The target is a putative quinol monooxygenase from Bacillus.

Target sequence: MIIIHAIFQVDPAKKQSFLEEIQPLLHGSREESGNVSYDLYKDTEKENVYTMVEVWKDGEAVASHNTSEHFTSFVRACL

Starting nanobody, numbered sequentially along its chain: DVQLQASGGGSVQAGGSLRLSCVASQNVPLDGSAGWYRQVPGSQRERVALITRLFTEYAGSVEGRFTISRDNAKNSIYLQMNNLKPEDSAVYYCRAYYRRFYWGQGTQVTVSS

This is the structural model for those sequences.
Amino acid sequence: MIIIHAIFQVDPAKKQSFLEEIQPLLHGSREESGNVSYDLYKDTEKENVYTMVEVWKDGEAVASHNTSEHFTSFVRACL
Amino acid sequence: DVQLQASGGGSVQAGGSLRLSCVASQNVPLDGSAGWYRQVPGSQRERVALITRLFTEYAGSVEGRFTISRDNAKNSIYLQMNNLKPEDSAVYYCRAYYRRFYWGQGTQVTVSS
Repeated sequence: MIIIHAIFQVDPAKKQSFLEEIQPLLHGSREESGNVSYDLYKDTEKENVYTMVEVWKDGEAVASHNTSEHFTSFVRACL
Repeated sequence: DVQLQASGGGSVQAGGSLRLSCVASQNVPLDGSAGWYRQVPGSQRERVALITRLFTEYAGSVEGRFTISRDNAKNSIYLQMNNLKPEDSAVYYCRAYYRRFYWGQGTQVTVSS
């Protein structure tokens, strides 16, 4: 079981597109068979900071996620 | 095809309130990401409110006046709009993501000064 915390410091000018593009990523990641959970949290103290908390079954699940269309499309659109 | 049904629009005077509702068919669960958008003629749709499993987000122009909420038992989201202003006049749409994006039909909100 692998737990990942990915922190996003979102440019305020790109916040609307970030919140648009993240929606397919959330849904698609939760449908992967190796995914245990995939949740986006909003930081209550730091404006424009979000944390993805991910739980995966194993390293193969993470490797598969990193090549998925929903992940690569998000990286291309937002990073 | 219309999988999301938006309603509750109408005409009110400035300072008034309206409550929008969006119900989705059972094959489009609203328990993930969903939101409300608005559009005036000649402009792009803008997101007014977003609800996820863990938080809500609002456009700055409506924060403190509008509240998005969800009722999973009714597969519905709502937008409570308080202290309405003429600049809030628009066609309002609900939107949800479930394997693809779905849009509701628009509901007109007209706020007179």

However plausible they look, all structures and binding effects here are computed, not measured.

## Variant 1

Is the nanobody predicted to bind better with Ser33Tyr in CDR1 and Leu54Tyr in CDR2?

Result: Yes, better, and this variant becomes the current lead. Ser33 touches only target Gln23, whereas the larger tyrosine also reaches target Leu19 and Glu20. Tyr54 keeps leucine's packing against target Asp39 and Tyr41 and adds a hydrogen bond to that aspartate. Either replacement, or both, could explain the gain.

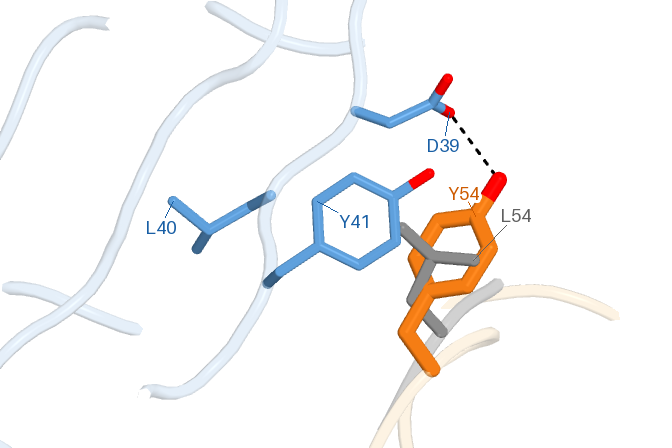
Leu54Tyr beside target Asp39, Leu40 and Tyr41, with the old side chain gray, the new one orange and target residues blue. Only one of the repeated predictions is pictured each time, with dashes for its possible hydrogen bonds; only those that persist from model to model count as bonds in the text.

## Variant 2

How does Glu57Asp in CDR2 with Tyr97Thr in CDR3 compare with the current lead in predicted affinity?

Result: It falls far short, and no reliable binding position emerges. Glu57 forms salt bridges with target Lys15 and Lys42 and a hydrogen bond with target Tyr50, while Tyr97 covers target Gln23, Pro24 and His27. The shorter side chains may not reach these partners.

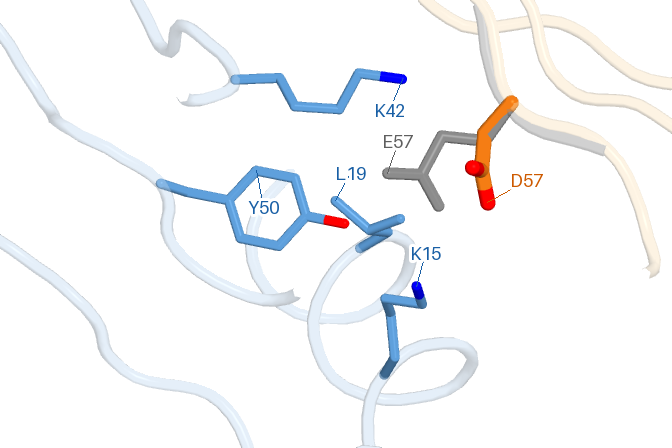
Glu57Asp overlaid on the lead's pose, near target Lys15, Lys42 and Tyr50.

## Variant 3

Are Phe55Tyr in CDR2 and Arg95Tyr in CDR3 expected to reinforce the interaction?

Result: No, they likely undermine it severely, leaving the nanobody's placement uncertain. Phe55 nestles among target Leu19, Leu40, Tyr41, Lys42 and Tyr50, a largely hydrophobic site that may not accommodate a hydroxyl. Neutral Tyr95 cannot reproduce arginine's salt bridge to target Glu20.

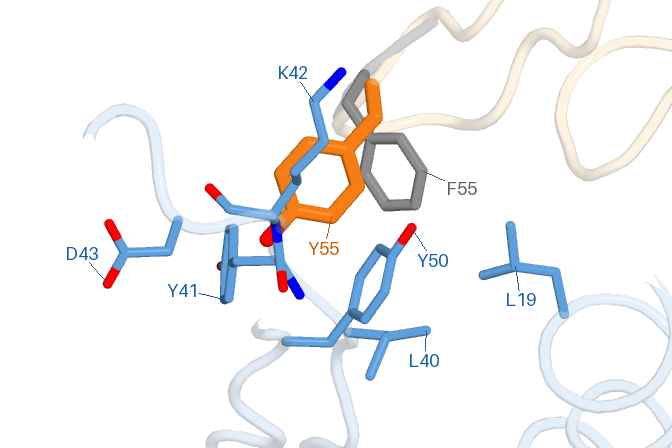
Phe55Tyr overlaid on the lead's pose, near target Leu19, Leu40 and Tyr50.

## Variant 4

How does Phe55Val with Glu57Arg stack up against the current lead on modelled binding?

Result: Far behind, with no dependable model of the complex. Valine probably underfills the Phe55 site, and arginine would bring positive charge toward target Lys15 and Lys42, the glutamate's former partners.

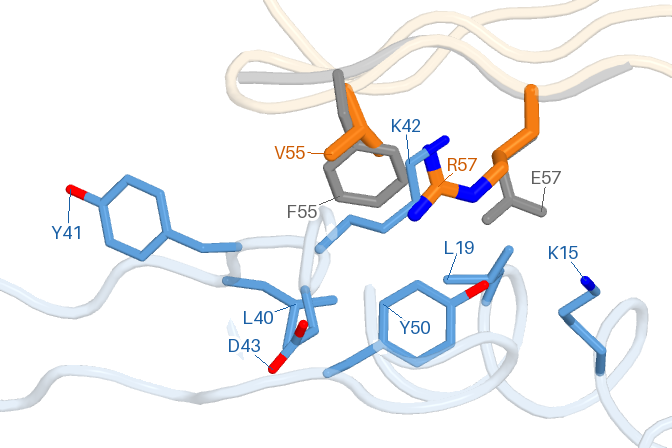
Phe55Val and Glu57Arg overlaid on the lead's pose, near target Lys15, Leu19 and Lys42.

## Variant 5

Is the variant with Tyr33Glu and Tyr54Leu predicted to bind worse?

Result: Yes, far worse, and the nanobody shifts. Glu33 gains a salt bridge to target Arg30 but gives up packing against target Leu19 and Glu20, and Leu54 lacks the hydrogen bond to target Asp39. The new charge pair apparently cannot repay these losses.

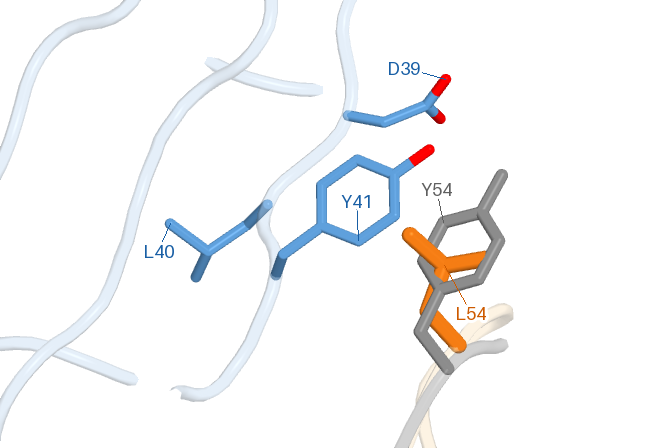
Tyr54Leu beside target Asp39, Leu40 and Tyr41.

## Variant 6

Does computed binding improve with Phe55Thr and Glu57Arg?

Result: No, it is much worse, and the nanobody cannot be placed with confidence. Small, polar threonine seems a poor substitute for a ring lying against target Leu19 and Tyr50. The charge reversal at binder position 57 again prevents separating the two effects.

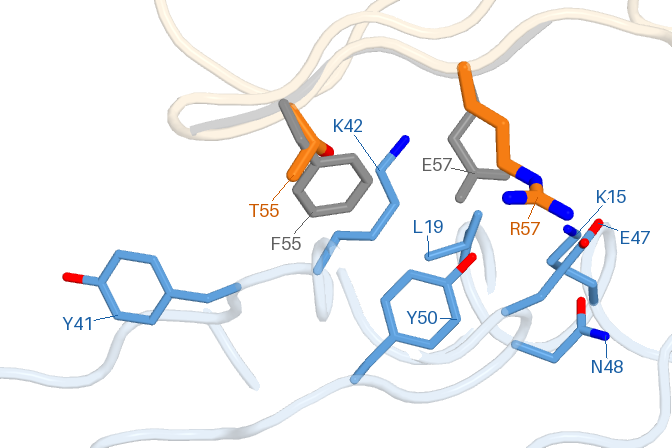
Phe55Thr and Glu57Arg overlaid on the lead's pose, near target Lys15, Lys42 and Tyr50.

## Variant 7

How does the predicted affinity with Phe55Val and Arg95His compare with the current lead's?

Result: It falls short. The nanobody docks differently, with Val55 leaving the phenylalanine's site for target Phe8 and Phe18. Arg95's salt bridge to target Glu20 disappears, and histidine finds no lasting partner. The contacts do not explain why this setback is milder than the earlier ones.

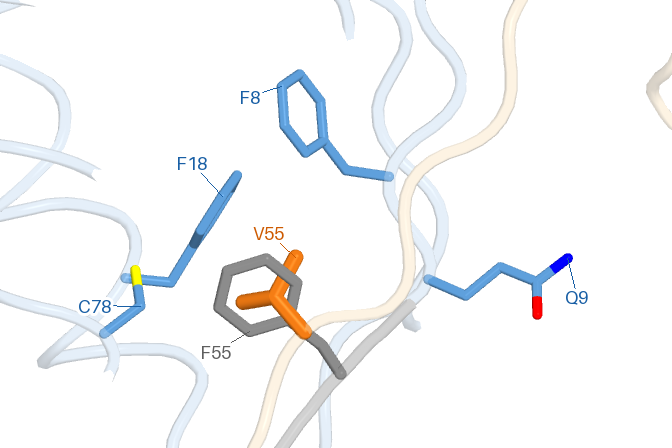
Phe55Val near target Phe8 and Phe18, with the lead overlaid on the new pose.

## Variant 8

Should Phe55Trp and Tyr97Thr be expected to strengthen the interaction?

Result: No, they likely weaken it greatly, and no trustworthy pose appears. Tryptophan is aromatic but may be too bulky for the Phe55 site. Threonine probably cannot span target Gln23, Pro24 and His27 as Tyr97 does.

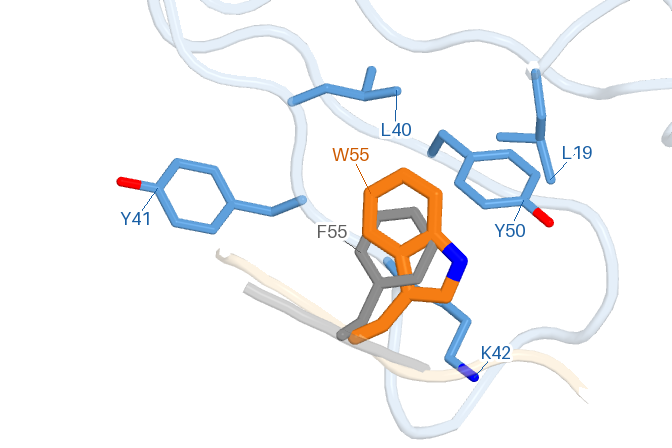
Phe55Trp overlaid on the lead's pose, near target Leu19, Tyr41 and Tyr50.

## Variant 9

Where does Tyr33Asn with Tyr54Leu stand against the current lead on predicted binding?

Result: Far behind. Asn33, like the original serine, touches only target Gln23, and Leu54 forfeits the hydrogen bond to target Asp39. This roughly undoes the first variant, supporting the value of the tyrosines as a pair.

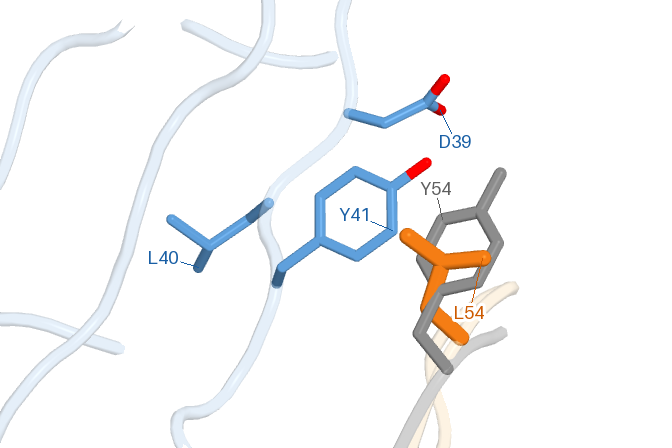
Tyr54Leu next to target Asp39, Leu40 and Tyr41.

## Variant 10

Will Tyr33Trp with Tyr54Val make modelled binding worse?

Result: Yes, much worse. Trp33 still lies against target Glu20 and Gln23 and hydrogen-bonds to the backbone of target Leu19. Val54 keeps target Tyr41 but loses target Asp39, which now pairs with binder Arg53. Losing Tyr54 may outweigh the new bonds, though tryptophan could carry its own cost.

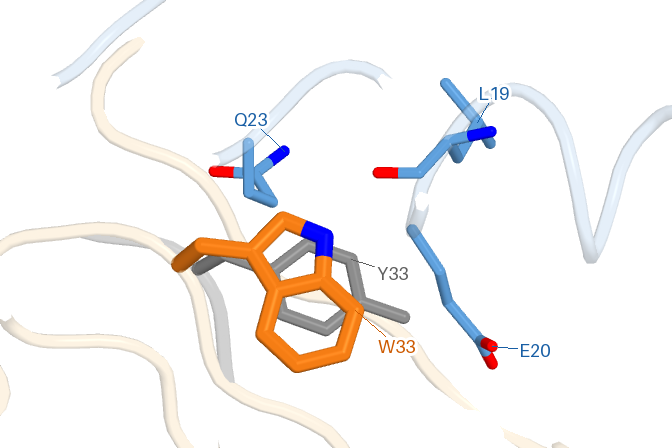
Tyr33Trp beside target Leu19, Glu20 and Gln23.

## Variant 11

Is binding predicted to be better with Arg95Tyr and Phe101Leu, both in CDR3?

Result: No, far worse. In the current lead, Arg95 pairs with target Glu20 while Phe101 rests against that glutamate and target Gln23. The variant adopts another pose, where neither new residue holds a consistent contact, suggesting that the charge, the ring or both help anchor CDR3.

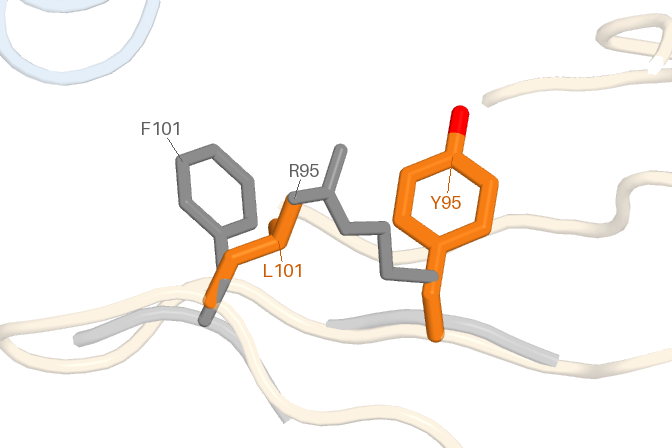
Arg95Tyr and Phe101Leu, with the lead overlaid on the new pose and no target residue near enough to draw.

## Variant 12

How does Tyr54Gly with the CDR3 replacement Arg99Lys compare with the current lead in computed affinity?

Result: It falls far below. Glycine has no side chain to maintain Tyr54's contacts with target Asp39 and Tyr41, and it may loosen the loop. Lys99 touches target His27 as arginine does, so glycine is the likelier cause.

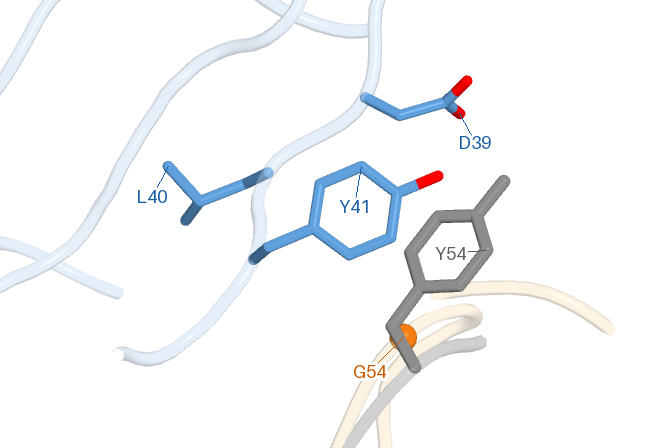
Tyr54Gly beside target Asp39, Leu40 and Tyr41.

## Variant 13

Is the modelled interaction reinforced by Tyr33His and Arg99Glu?

Result: No, it is badly undermined, and the pose changes. His33 trades tyrosine's partners for target Glu21 and Pro24, hydrogen-bonding to the former. Glu99 only grazes target His27, which arginine lies against. A smaller ring, or negative charge near an already acidic helix, may be responsible.

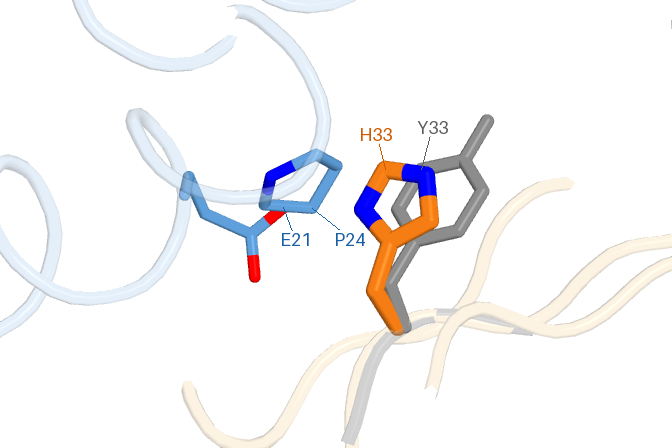
Tyr33His near target Glu21 and Pro24, with the lead overlaid on the new pose.

## Variant 14

How does Phe55Leu with Arg95Lys measure up to the current lead on predicted binding?

Result: Far behind. Lys95 preserves the salt bridge to target Glu20. Leu55 keeps target Lys42 and Tyr50 but loses target Leu19, Leu40 and Tyr41, suggesting that this site needs phenylalanine's shape as well as its hydrophobicity.

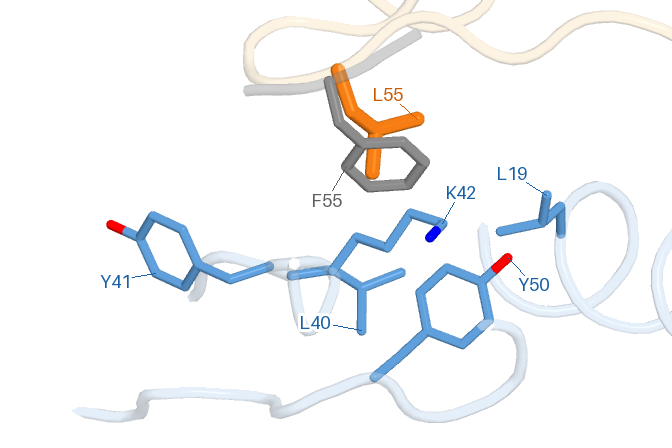
Phe55Leu with target Leu19, Leu40, Tyr41, Lys42 and Tyr50.

## Variant 15

Is the variant with Tyr33Thr and Phe55Tyr expected to bind worse?

Result: Yes, far worse, with no convincing bound arrangement. Threonine probably covers less of the target helix than Tyr33 does, and Tyr55 would again bring a hydroxyl near target Leu19 and Leu40. Either could account for the drop.

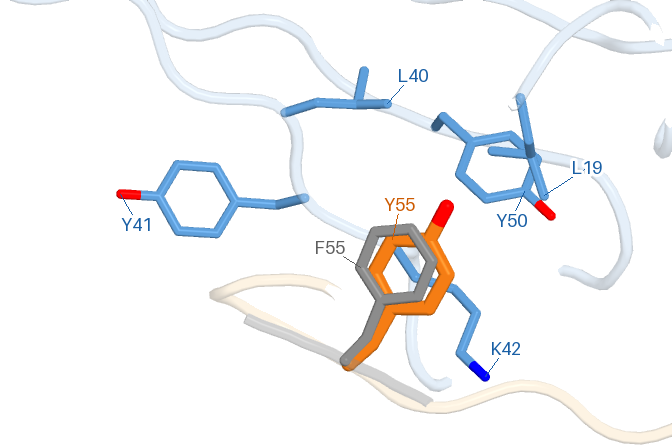
Phe55Tyr overlaid on the lead's pose, among target Leu19, Leu40 and Tyr50.

## Variant 16

Do Arg99Lys and Phe101Trp improve predicted binding?

Result: Yes, and both replacements are kept. The partners are unchanged: Lys99 meets target His27, and Trp101 lies against target Glu20 and Gln23. Tryptophan's broader ring may cover that patch more fully, but neither replacement is tested alone.

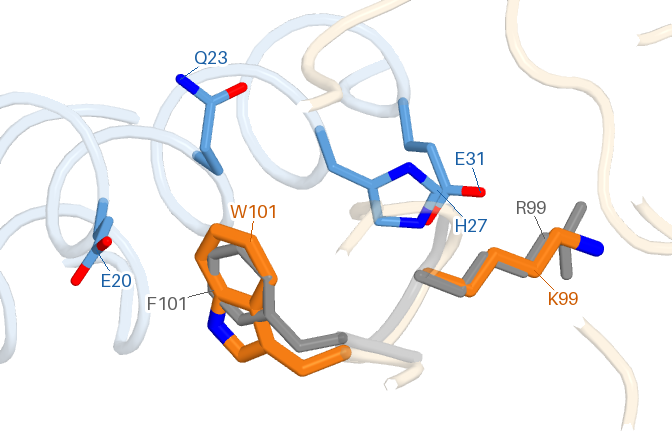
Arg99Lys and Phe101Trp with target Glu20, Gln23, His27 and Glu31.

## What the predictions favor

Variant 16 is the best design overall, with far better predicted binding than the start. It carries Ser33Tyr, Leu54Tyr, Arg99Lys and Phe101Trp.

Final sequence: DVQLQASGGGSVQAGGSLRLSCVASQNVPLDGYAGWYRQVPGSQRERVALITRYFTEYAGSVEGRFTISRDNAKNSIYLQMNNLKPEDSAVYYCRAYYKRWYWGQGTQVTVSS

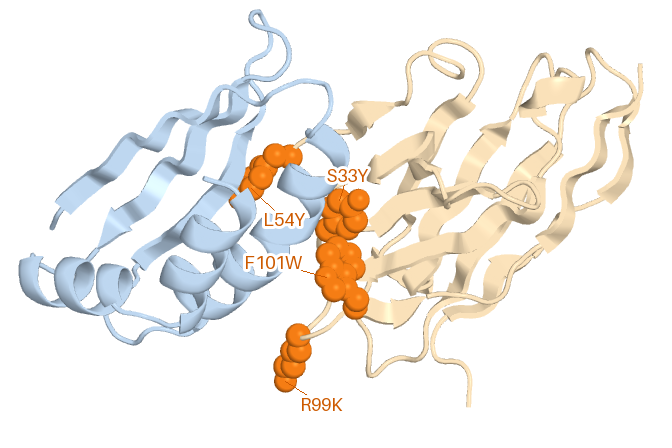
The final complex, with the target pale blue, the nanobody pale orange and side chains that differ from the start as orange spheres.

Along the target's helical face, the predictions favor broad aromatic side chains: binder Tyr33, Tyr97 and Trp101 gather around target Gln23. Target Glu20 takes salt bridges from binder Arg95 and framework Arg47, plus a hydrogen bond from framework Tyr37. Lysine or arginine suits binder position 99, beside target His27.

Against the target's strands, they favor a CDR2 with Tyr54 to pack and hydrogen-bond, Phe55 to fill the hydrophobic site, and a long, acidic Glu57 to reach target Lys42 and Tyr50.

Variants that shrink these aromatic residues, alter Phe55, remove the charge at position 95 or reverse it at 57 or 99 all fare worse in the predictions, so such changes are best avoided. Because every replacement comes paired with another, each single-position preference remains an inference.